Scientist: The target is a BLUF domain protein from Methylobacterium: MEGSLLYVSRRMSSDVEIRNIVETSLARNAQLGITGALVASRERFAQILEGSRAAVDALMDSIRRDRRHAGVEVLVYDDIDRRRFADWTLAYSGASVFVDGLIGTLTERATPLPHRGDVHRLIQAIGELARARIWRPGKLGPP

The starting minibinder is: MKRKYYKIIIKKVDGEFRVRIYDAVEGEEPDPNPADYVLDKKSDAYRFIRTLFLGKDVEIIEEKEN

The predicted pose of the binder on its target:
């Protein structure tokens, strides 16, 4: 049975460490048959992971121990018949207040359970970020 | 209190659609560091914006191709 997991967390890593995370993740996730997308904003991470439940569970154990972020919160973990992502990718990396705020709405909520509409919207947004191409006519670093 | 919003400029460039996103404050020049994305179709650009900015205060401008 395949699952789809979305988690959010507080970023505790530098831009250099993010590059290392991505390099490691590309190889590991391909080996594990895991697809999905990572969003790295200024203060937050959000990630969708798709794969066998066993593979996703094992990866999440490693993710929870990783000191490059904190406060890992799984927002949804459903069985799926079809994957959203063909591979694993870094969908966004940058300092946009908009992207950071989108994730923040779910992590700074006043209620103990996240609003299901907001969770669904984050999943859709991550998918759109992963499908769009970043246009770079010149170099645009983080602010 | 000044209105904060997103200014989003859609422009057709080389057969594709660039979506340029600024953080903006009413009466001030937009933040000079926009986020740029490229989509194949105009409908894709609007879906991208609708999905990412649902419920947000946005101003969408389509720039003419020259």
């Amino acid at each position: 049975m395949e699952g789809s997991l979305l988690y959010v967390s507080r970023r505790m890593s530098s831009d250099v460490e993010i590059r290392n995370i991505v390099e490691t993740s590309l190889a590991r996730n391909a080996q594990l048959g895991i697809t999905g997308a990572l969003v790295a904003s200024r203060e937050r991470f959000a990630q969708i992971l798709e794969g066998s439940r066993a593979a996703v569970d094992a990866l999440m154990d490693s993710i929870r121990r990783d000191r490059r972020h904190a406060g890992v919160e799984v927002l949804v973990y459903d069985d799926i018949d079809r994957r959203r992502f063909a591979d694993w990718t870094l969908a966004y990396s940058g300092a946009s207040v908009f992207v950071d705020g989108l994730i923040g709405t779910l992590t700074e909520r006043a209620t103990p359970l996240p609003h299901r509409g907001d969770v669904h919207r984050l999943i859709q947004a991550i998918g759109e970020l992963a499908r769009a191409r970043i246009w770079r006519p010149g170099k645009l670093g983080p602010p | 209190m000044k209105r904060k919003y997103y200014k989003i400029i859609i422009k057709k460039v080389d057969g594709e659609f660039r979506v340029r996103i600024y953080d903006a404050v009413e009466g001030e020049e937009p933040d000079p560091n926009p986020a740029d994305y490229v989509l194949d179709k105009k409908s894709d650009a609007y879906r991208f914006i609708r999905t990412l900015f649902l419920g947000k205060d946005v101003e969408i401008i389509e720039e003419k191709e020259n």

All structures and binding effects here are computed predictions, not measurements.

What happens to binding if we go with D36Y, in the binder's third strand? The starting design has no reliable placement, so D36 has no contacts to assign.

Colleague: Predicted binding improves, and this variant becomes the template. Y36 lies against target W135, and their backbones form a hydrogen bond. Aromatic packing probably helps hold the two strands together.

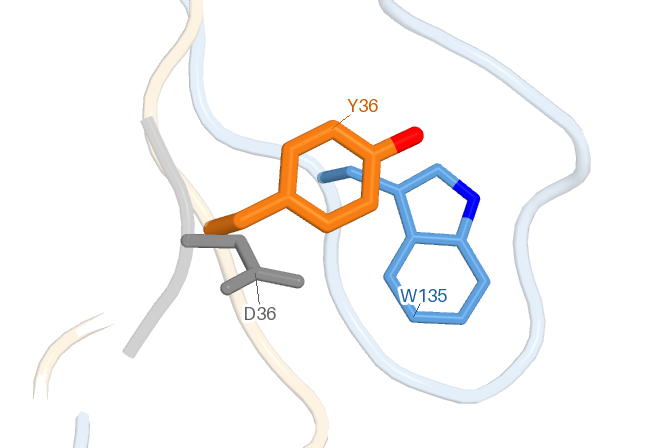
D36Y beside target W135, with the old side chain gray, the new one orange and the target blue. The close-ups each come from a single predicted structure, whose polar contacts are dashed; the discussion ignores those that don't recur across predictions.

Scientist: Binder F48, in the helix, rests against target E128, L129 and A132. Does F48L make the association less stable?

Colleague: Yes, the modelled association is less stable, so F48 stays. The variant has no dependable placement. Leucine may be too small to cover that patch.

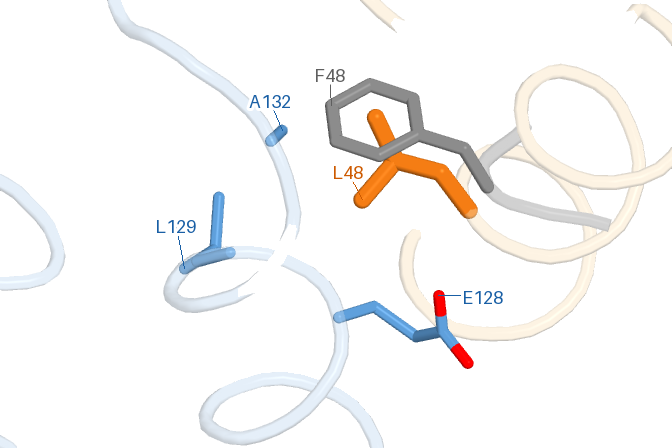
F48L with target E128, L129 and A132.

Scientist: Further along the binder's helix, T51 meets target Q124, A125 and E128. If T51Y were built, would it beat the template?

Colleague: Probably not; it is predicted to fall far short, with no clear docking position. A bulky ring likely cannot fit where the two helices approach closely.

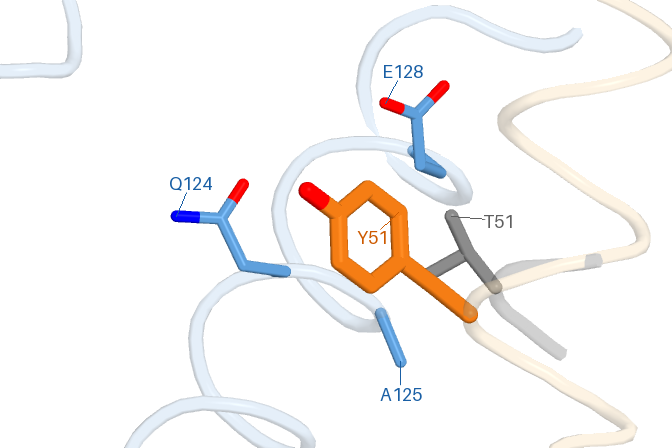
T51Y with target Q124, A125 and E128.

Scientist: Binder loop residue A35 grazes target W135, while Y37, in the third strand, contacts target Y92, L129, A132 and I134. Does A35N/Y37W tighten or loosen the modelled complex?

Colleague: It tightens it greatly, and both mutations enter the template. N35 meets target R136, and W37 keeps the tyrosine's partners. The larger ring may fill this hydrophobic site better, though neither mutation can take sole credit.

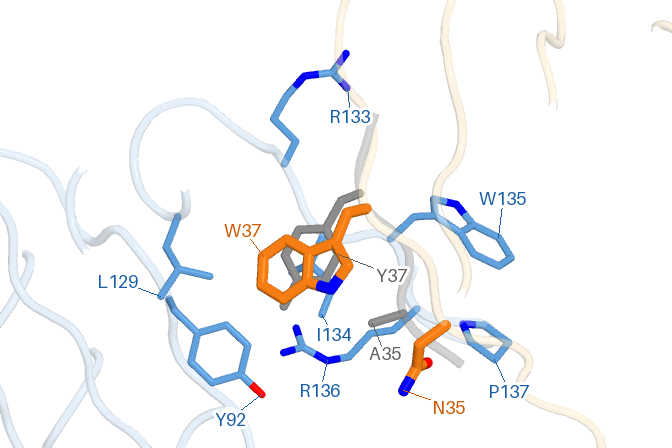
A35N/Y37W with target Y92, L129, I134, W135 and R136.

Scientist: Next to W37 and its hydrophobic site, binder V38 touches target R133 and pairs with its backbone. Can I order W37F/V38F without worrying about losing binding?

Colleague: No, predicted binding drops sharply, and the placement becomes uncertain. A smaller ring at 37, added bulk at 38, or both could be responsible.

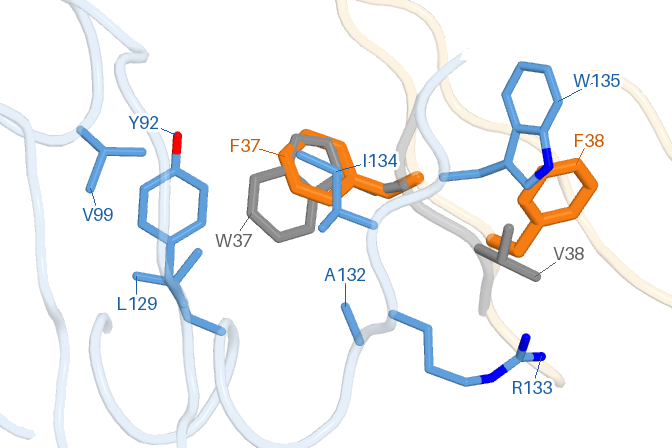
W37F/V38F laid onto the earlier design's pose, with target Y92, L129, R133 and I134.

Scientist: Take V38Y alone, at that same position opposite target R133. Is it beneficial, detrimental or neutral?

Colleague: Detrimental, in the prediction. Y38 keeps the backbone bond and packing, and binder W37 gains target V99. However, binder P34 leaves target P137, and binder L54 loses its backbone hydrogen bond to target R121. The ring may shift the binder at a cost elsewhere.

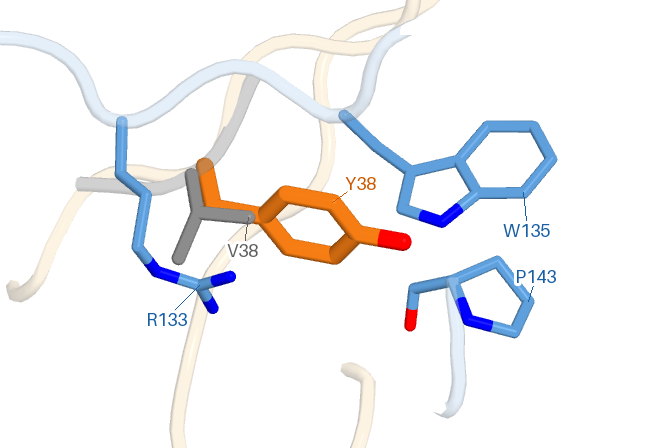
V38Y with target R133, W135 and P143.

Scientist: The template still has V38 against target R133, and its loop residue N33 has no lasting target contact. What happens with N33Q/V38Y?

Colleague: Predicted binding improves, and both are carried forward. Q33 brushes target S96 and F98. Y38 keeps its hold on target R133, while also touching target P143 and hydrogen bonding to its backbone. Binder N35 gains target I134, though binder D40 loses a salt bridge to R133. Since V38Y alone does worse, N33Q appears to make the difference, but its faint contacts don't explain how.

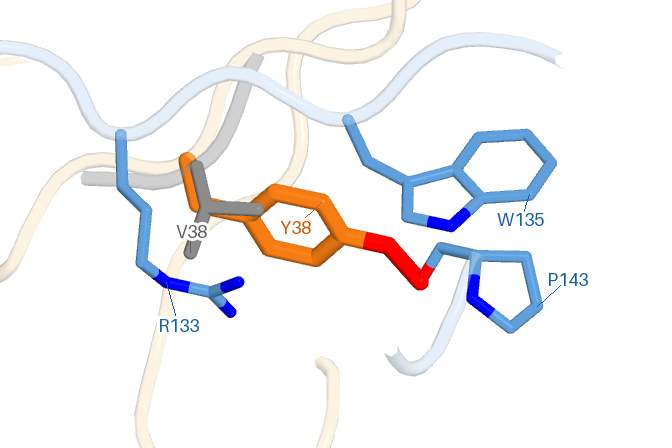
V38Y, from N33Q/V38Y, with target R133, W135 and P143.

Scientist: E16, in the binder's second strand, forms a salt bridge with target R133. Does E16H make the association less stable?

Colleague: Yes, it is computed to be less stable. H16 makes no persistent target contact, although binder Y38 gains target P142. A mostly neutral histidine is probably a poor substitute for a negative charge facing arginine.

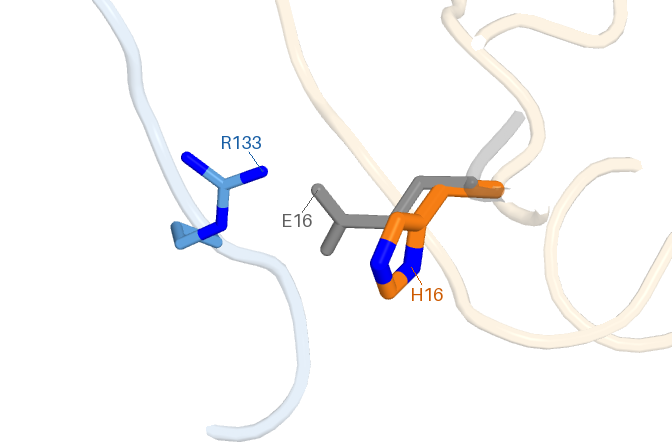
E16H with target R133.

Scientist: Y6, in the binder's first strand, leans on target F98. Would Y6V beat the template?

Colleague: Probably not; it is expected to fall well short. V6 still touches F98, and binder W37 gains target A132, but binder L52 loses F98. Tyrosine's bulk may organize the packing around that ring.

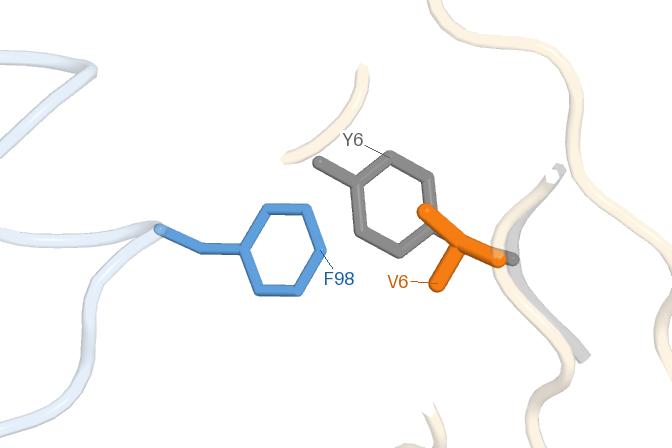
Y6V with target F98.

Scientist: Binder Y38 holds target R133 and P143, while F53, in the binder's helix, contacts target F98. Does Y38F/F53M tighten or loosen the modelled complex?

Colleague: It loosens it considerably. F38 retains R133 but loses P143, having no hydroxyl for that hydrogen bond. M53 still meets F98, and binder W37 gains target A132. Either the missing hydroxyl or the lost ring at 53 could matter.

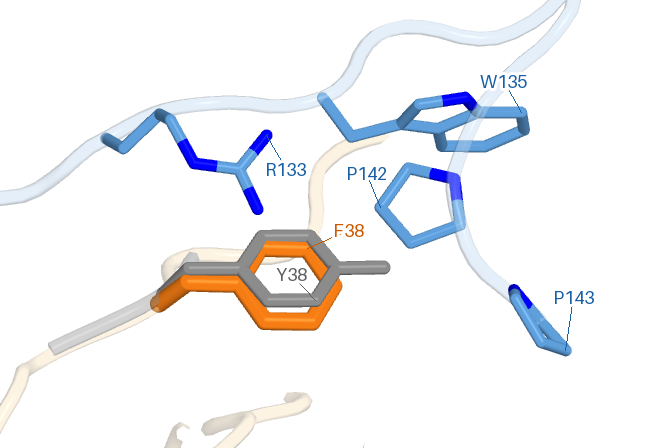
Y38F with target R133, W135, P142 and P143.

Scientist: Binder loop residue P34 sits against target P137, and binder F48 covers target E128, L129 and A132. Can I order P34I/F48S without losing binding?

Colleague: No, expect a large drop, with no trustworthy bound arrangement. Serine removes hydrophobic surface, and replacing proline may relax the loop, but their effects can't be separated.

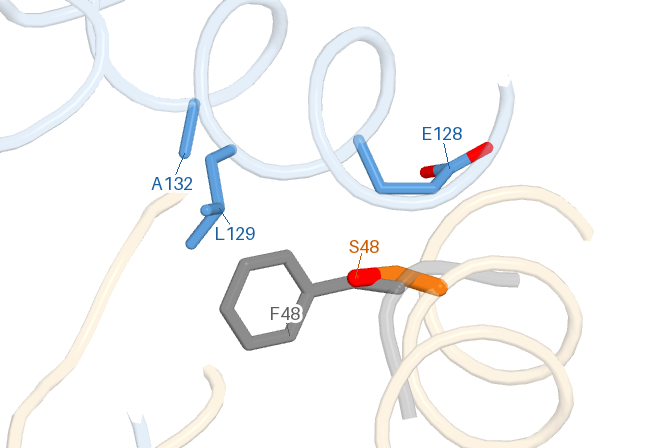
F48S with target E128, L129 and A132.

Scientist: Y38L/F48A replaces the ring touching target R133 and P143 and the one covering target E128, L129 and A132. Beneficial, detrimental or neutral?

Colleague: Strongly detrimental in the model, which cannot place the binder reliably. Lost aromatic packing is a plausible cause. That fits F48L, though Y38L may contribute too.

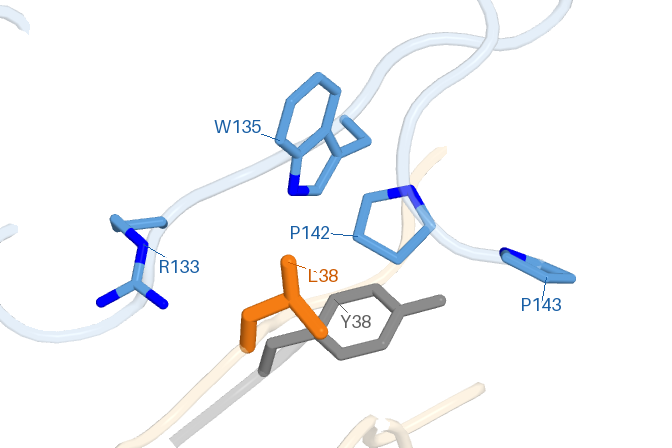
Y38L with target R133, W135, P142 and P143.

Scientist: Back at binder Y6, against target F98, what happens with Y6D?

Colleague: Predicted binding gets much weaker. D6 has no stable target contact. Binder I21 and D23 now touch F98, with D23 bonding to its backbone, but apparently they don't compensate. As with valine, the position seems to miss a large ring.

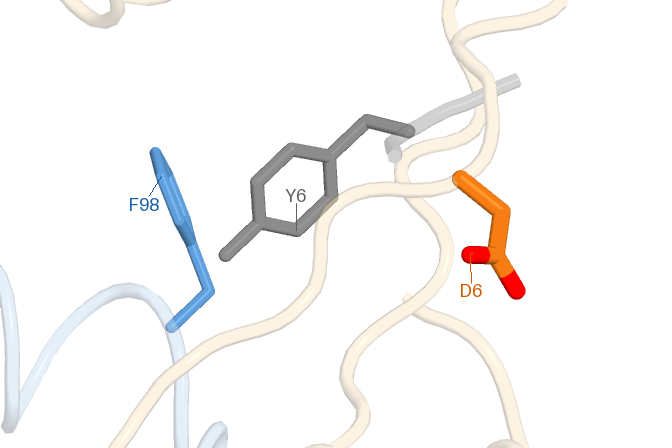
Y6D with target F98.

Scientist: R47, in the binder's helix, lies along target E128 and forms a salt bridge with it, but is also near the positive target R131. Does R47L destabilize the association?

Colleague: Yes, the modelled association is far less stable. L47 still touches E128, binder D44 forms a salt bridge with R131, and binder W37 gains target A132. The lost bridge to E128 probably outweighs those gains and any relief from repulsion.

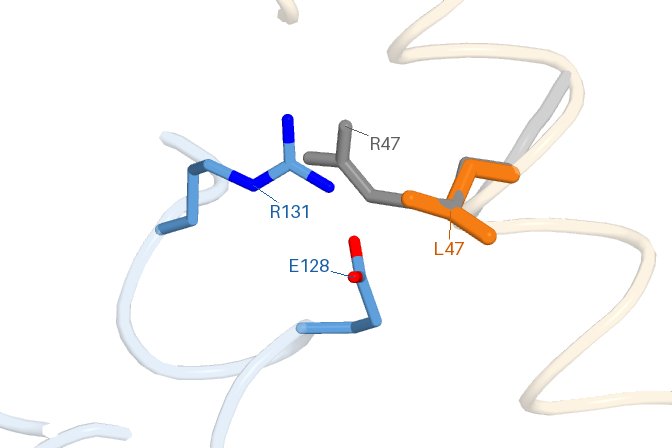
R47L with target E128 and R131.

Scientist: Binder loop residue K56 only skims target F98. If K56Q were built, would it beat the template?

Colleague: Most likely, yes. Predicted binding improves, so it becomes the template. Q56 has no sustained target contact, while binder W37 gains target V99. Removing a positive charge may help indirectly, but the contacts give no clear explanation.

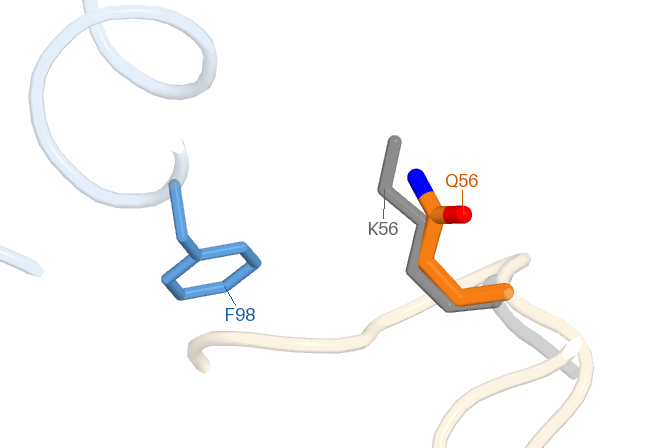
K56Q with target F98.

Scientist: L52, in the binder's helix, nestles among target F98, L102, A125 and E128. Does L52F tighten or loosen the modelled complex?

Colleague: It loosens it. F52 keeps those partners and adds target L129, but binder Y6 loses target F98, binder F48 loses target E128, and binder L54 loses its bond to target R121. The ring probably overfills the site and displaces its neighbours.

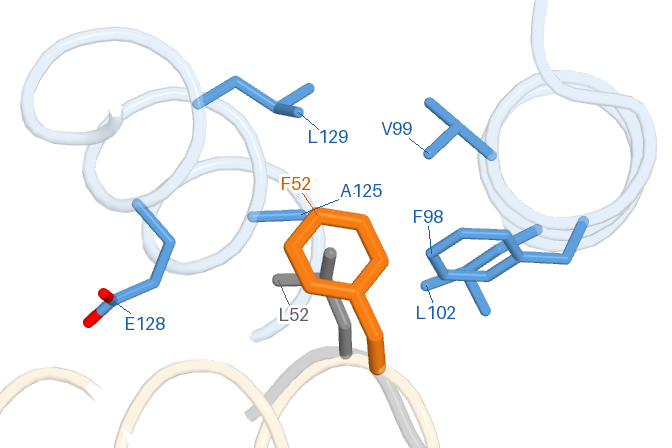
L52F with target F98, L102, A125, E128 and L129.

Scientist: Binder E16 pairs with target R133, and binder W37 now contacts target Y92, V99, L129 and I134. Can I order E16D/W37V without worrying?

Colleague: No, binding is predicted to fall steeply. D16 keeps the salt bridge, but V37 reaches only I134. Binder D40 regains its bridge to R133, and binder F48 gains L129. An underfilled hydrophobic site is the likelier cause, although W37V isn't isolated here.

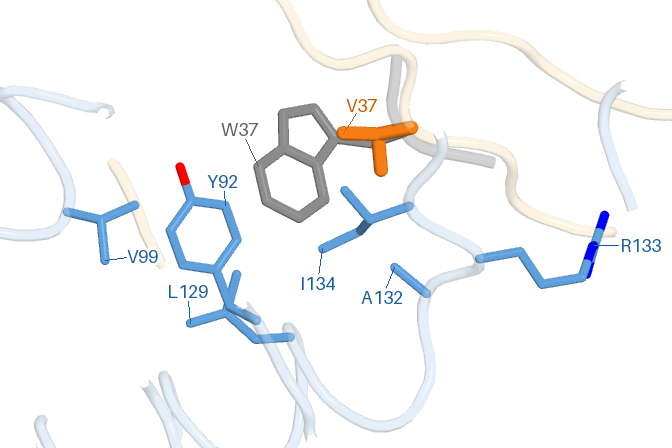
W37V with target Y92, V99, L129 and I134.

Scientist: In the binder's third strand, Y36 lies on target W135 and pairs with its backbone, while L39 touches target A132. Is Y36A/L39R beneficial, detrimental or neutral?

Colleague: Detrimental, as computed. A36 keeps the backbone bond but rests against target P143 instead of W135. R39 keeps A132 and forms a salt bridge with target E128, yet presses against the like-charged target R131. Binder F48 gains target L129, while binder W37 loses target V99. Lost packing and repulsion may both count.

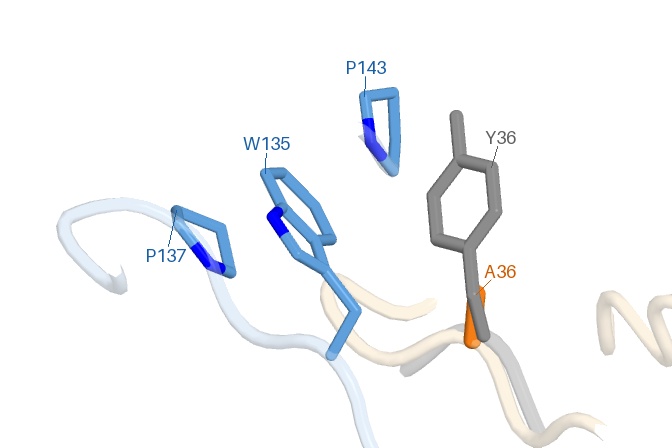
Y36A with target W135, P137 and P143.

Scientist: With binder L39 on target A132 and binder F53 on target F98, what happens if we go with L39M/F53Y?

Colleague: Nothing really; predicted binding is roughly unchanged, and the template stays. Both new residues keep those partners. Binder Q56 gains F98 as binder L52 loses it, and binder W37 loses target V99. Preserving hydrophobic and aromatic character probably makes the pair tolerable.

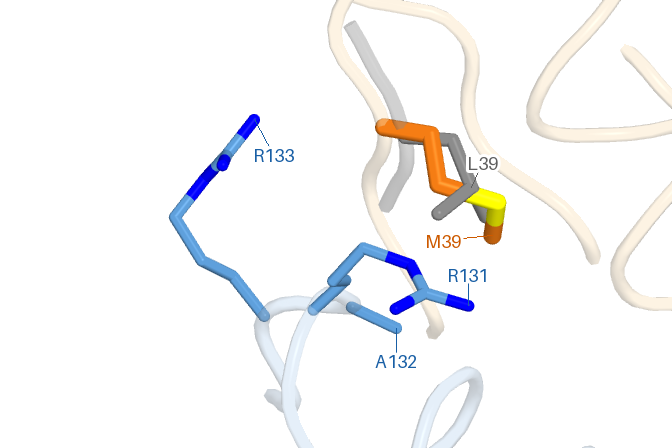
L39M with target R131, A132 and R133.

Scientist: Which design is best overall?

Colleague: The one carrying N33Q/A35N/D36Y/Y37W/V38Y/K56Q. It has a confidently modelled interface and is predicted to bind far better than the start: MKRKYYKIIIKKVDGEFRVRIYDAVEGEEPDPQPNYWYLDKKSDAYRFIRTLFLGQDVEIIEEKEN

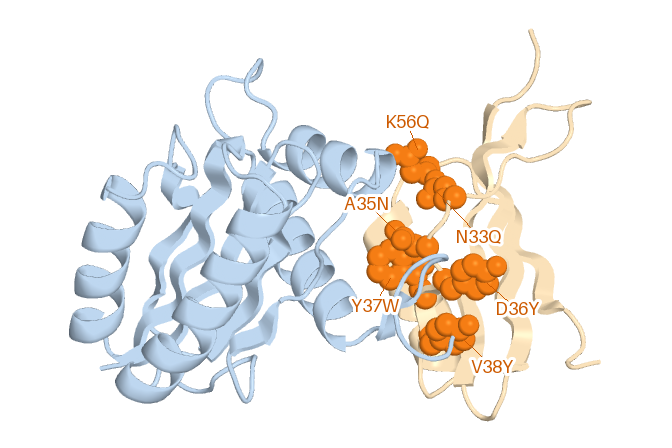
The whole final complex, with the target pale blue, the binder pale orange and side chains that differ from the start as orange spheres.

Scientist: So what does this target want from a binder?

Colleague: The predictions favor an aromatic strand that pairs its backbone with target R133 and W135. Binder Y36 covers W135, W37 fills the site formed by target Y92, V99, L129 and I134, and L39 covers target A132. Binder Y38 reaches target P143, but is favored only alongside Q33.

On the binder's helix, they favor closely matched sizes: a ring at 48 over target E128 and A132, a small threonine at 51 against target Q124 and A125, and leucine at 52 between target F98, L102 and A125. Binder rings at 6 and 53 also meet target F98. The polar anchors are binder E16 with target R133, binder R47 with target E128, and the backbone of binder L54 with target R121. At binder position 56, glutamine is preferred to lysine.

The predictions argue against shrinking the binder's rings at 6 and 48, and probably 37, against putting rings at 51 or 52, and against removing the charges at 16 or 47.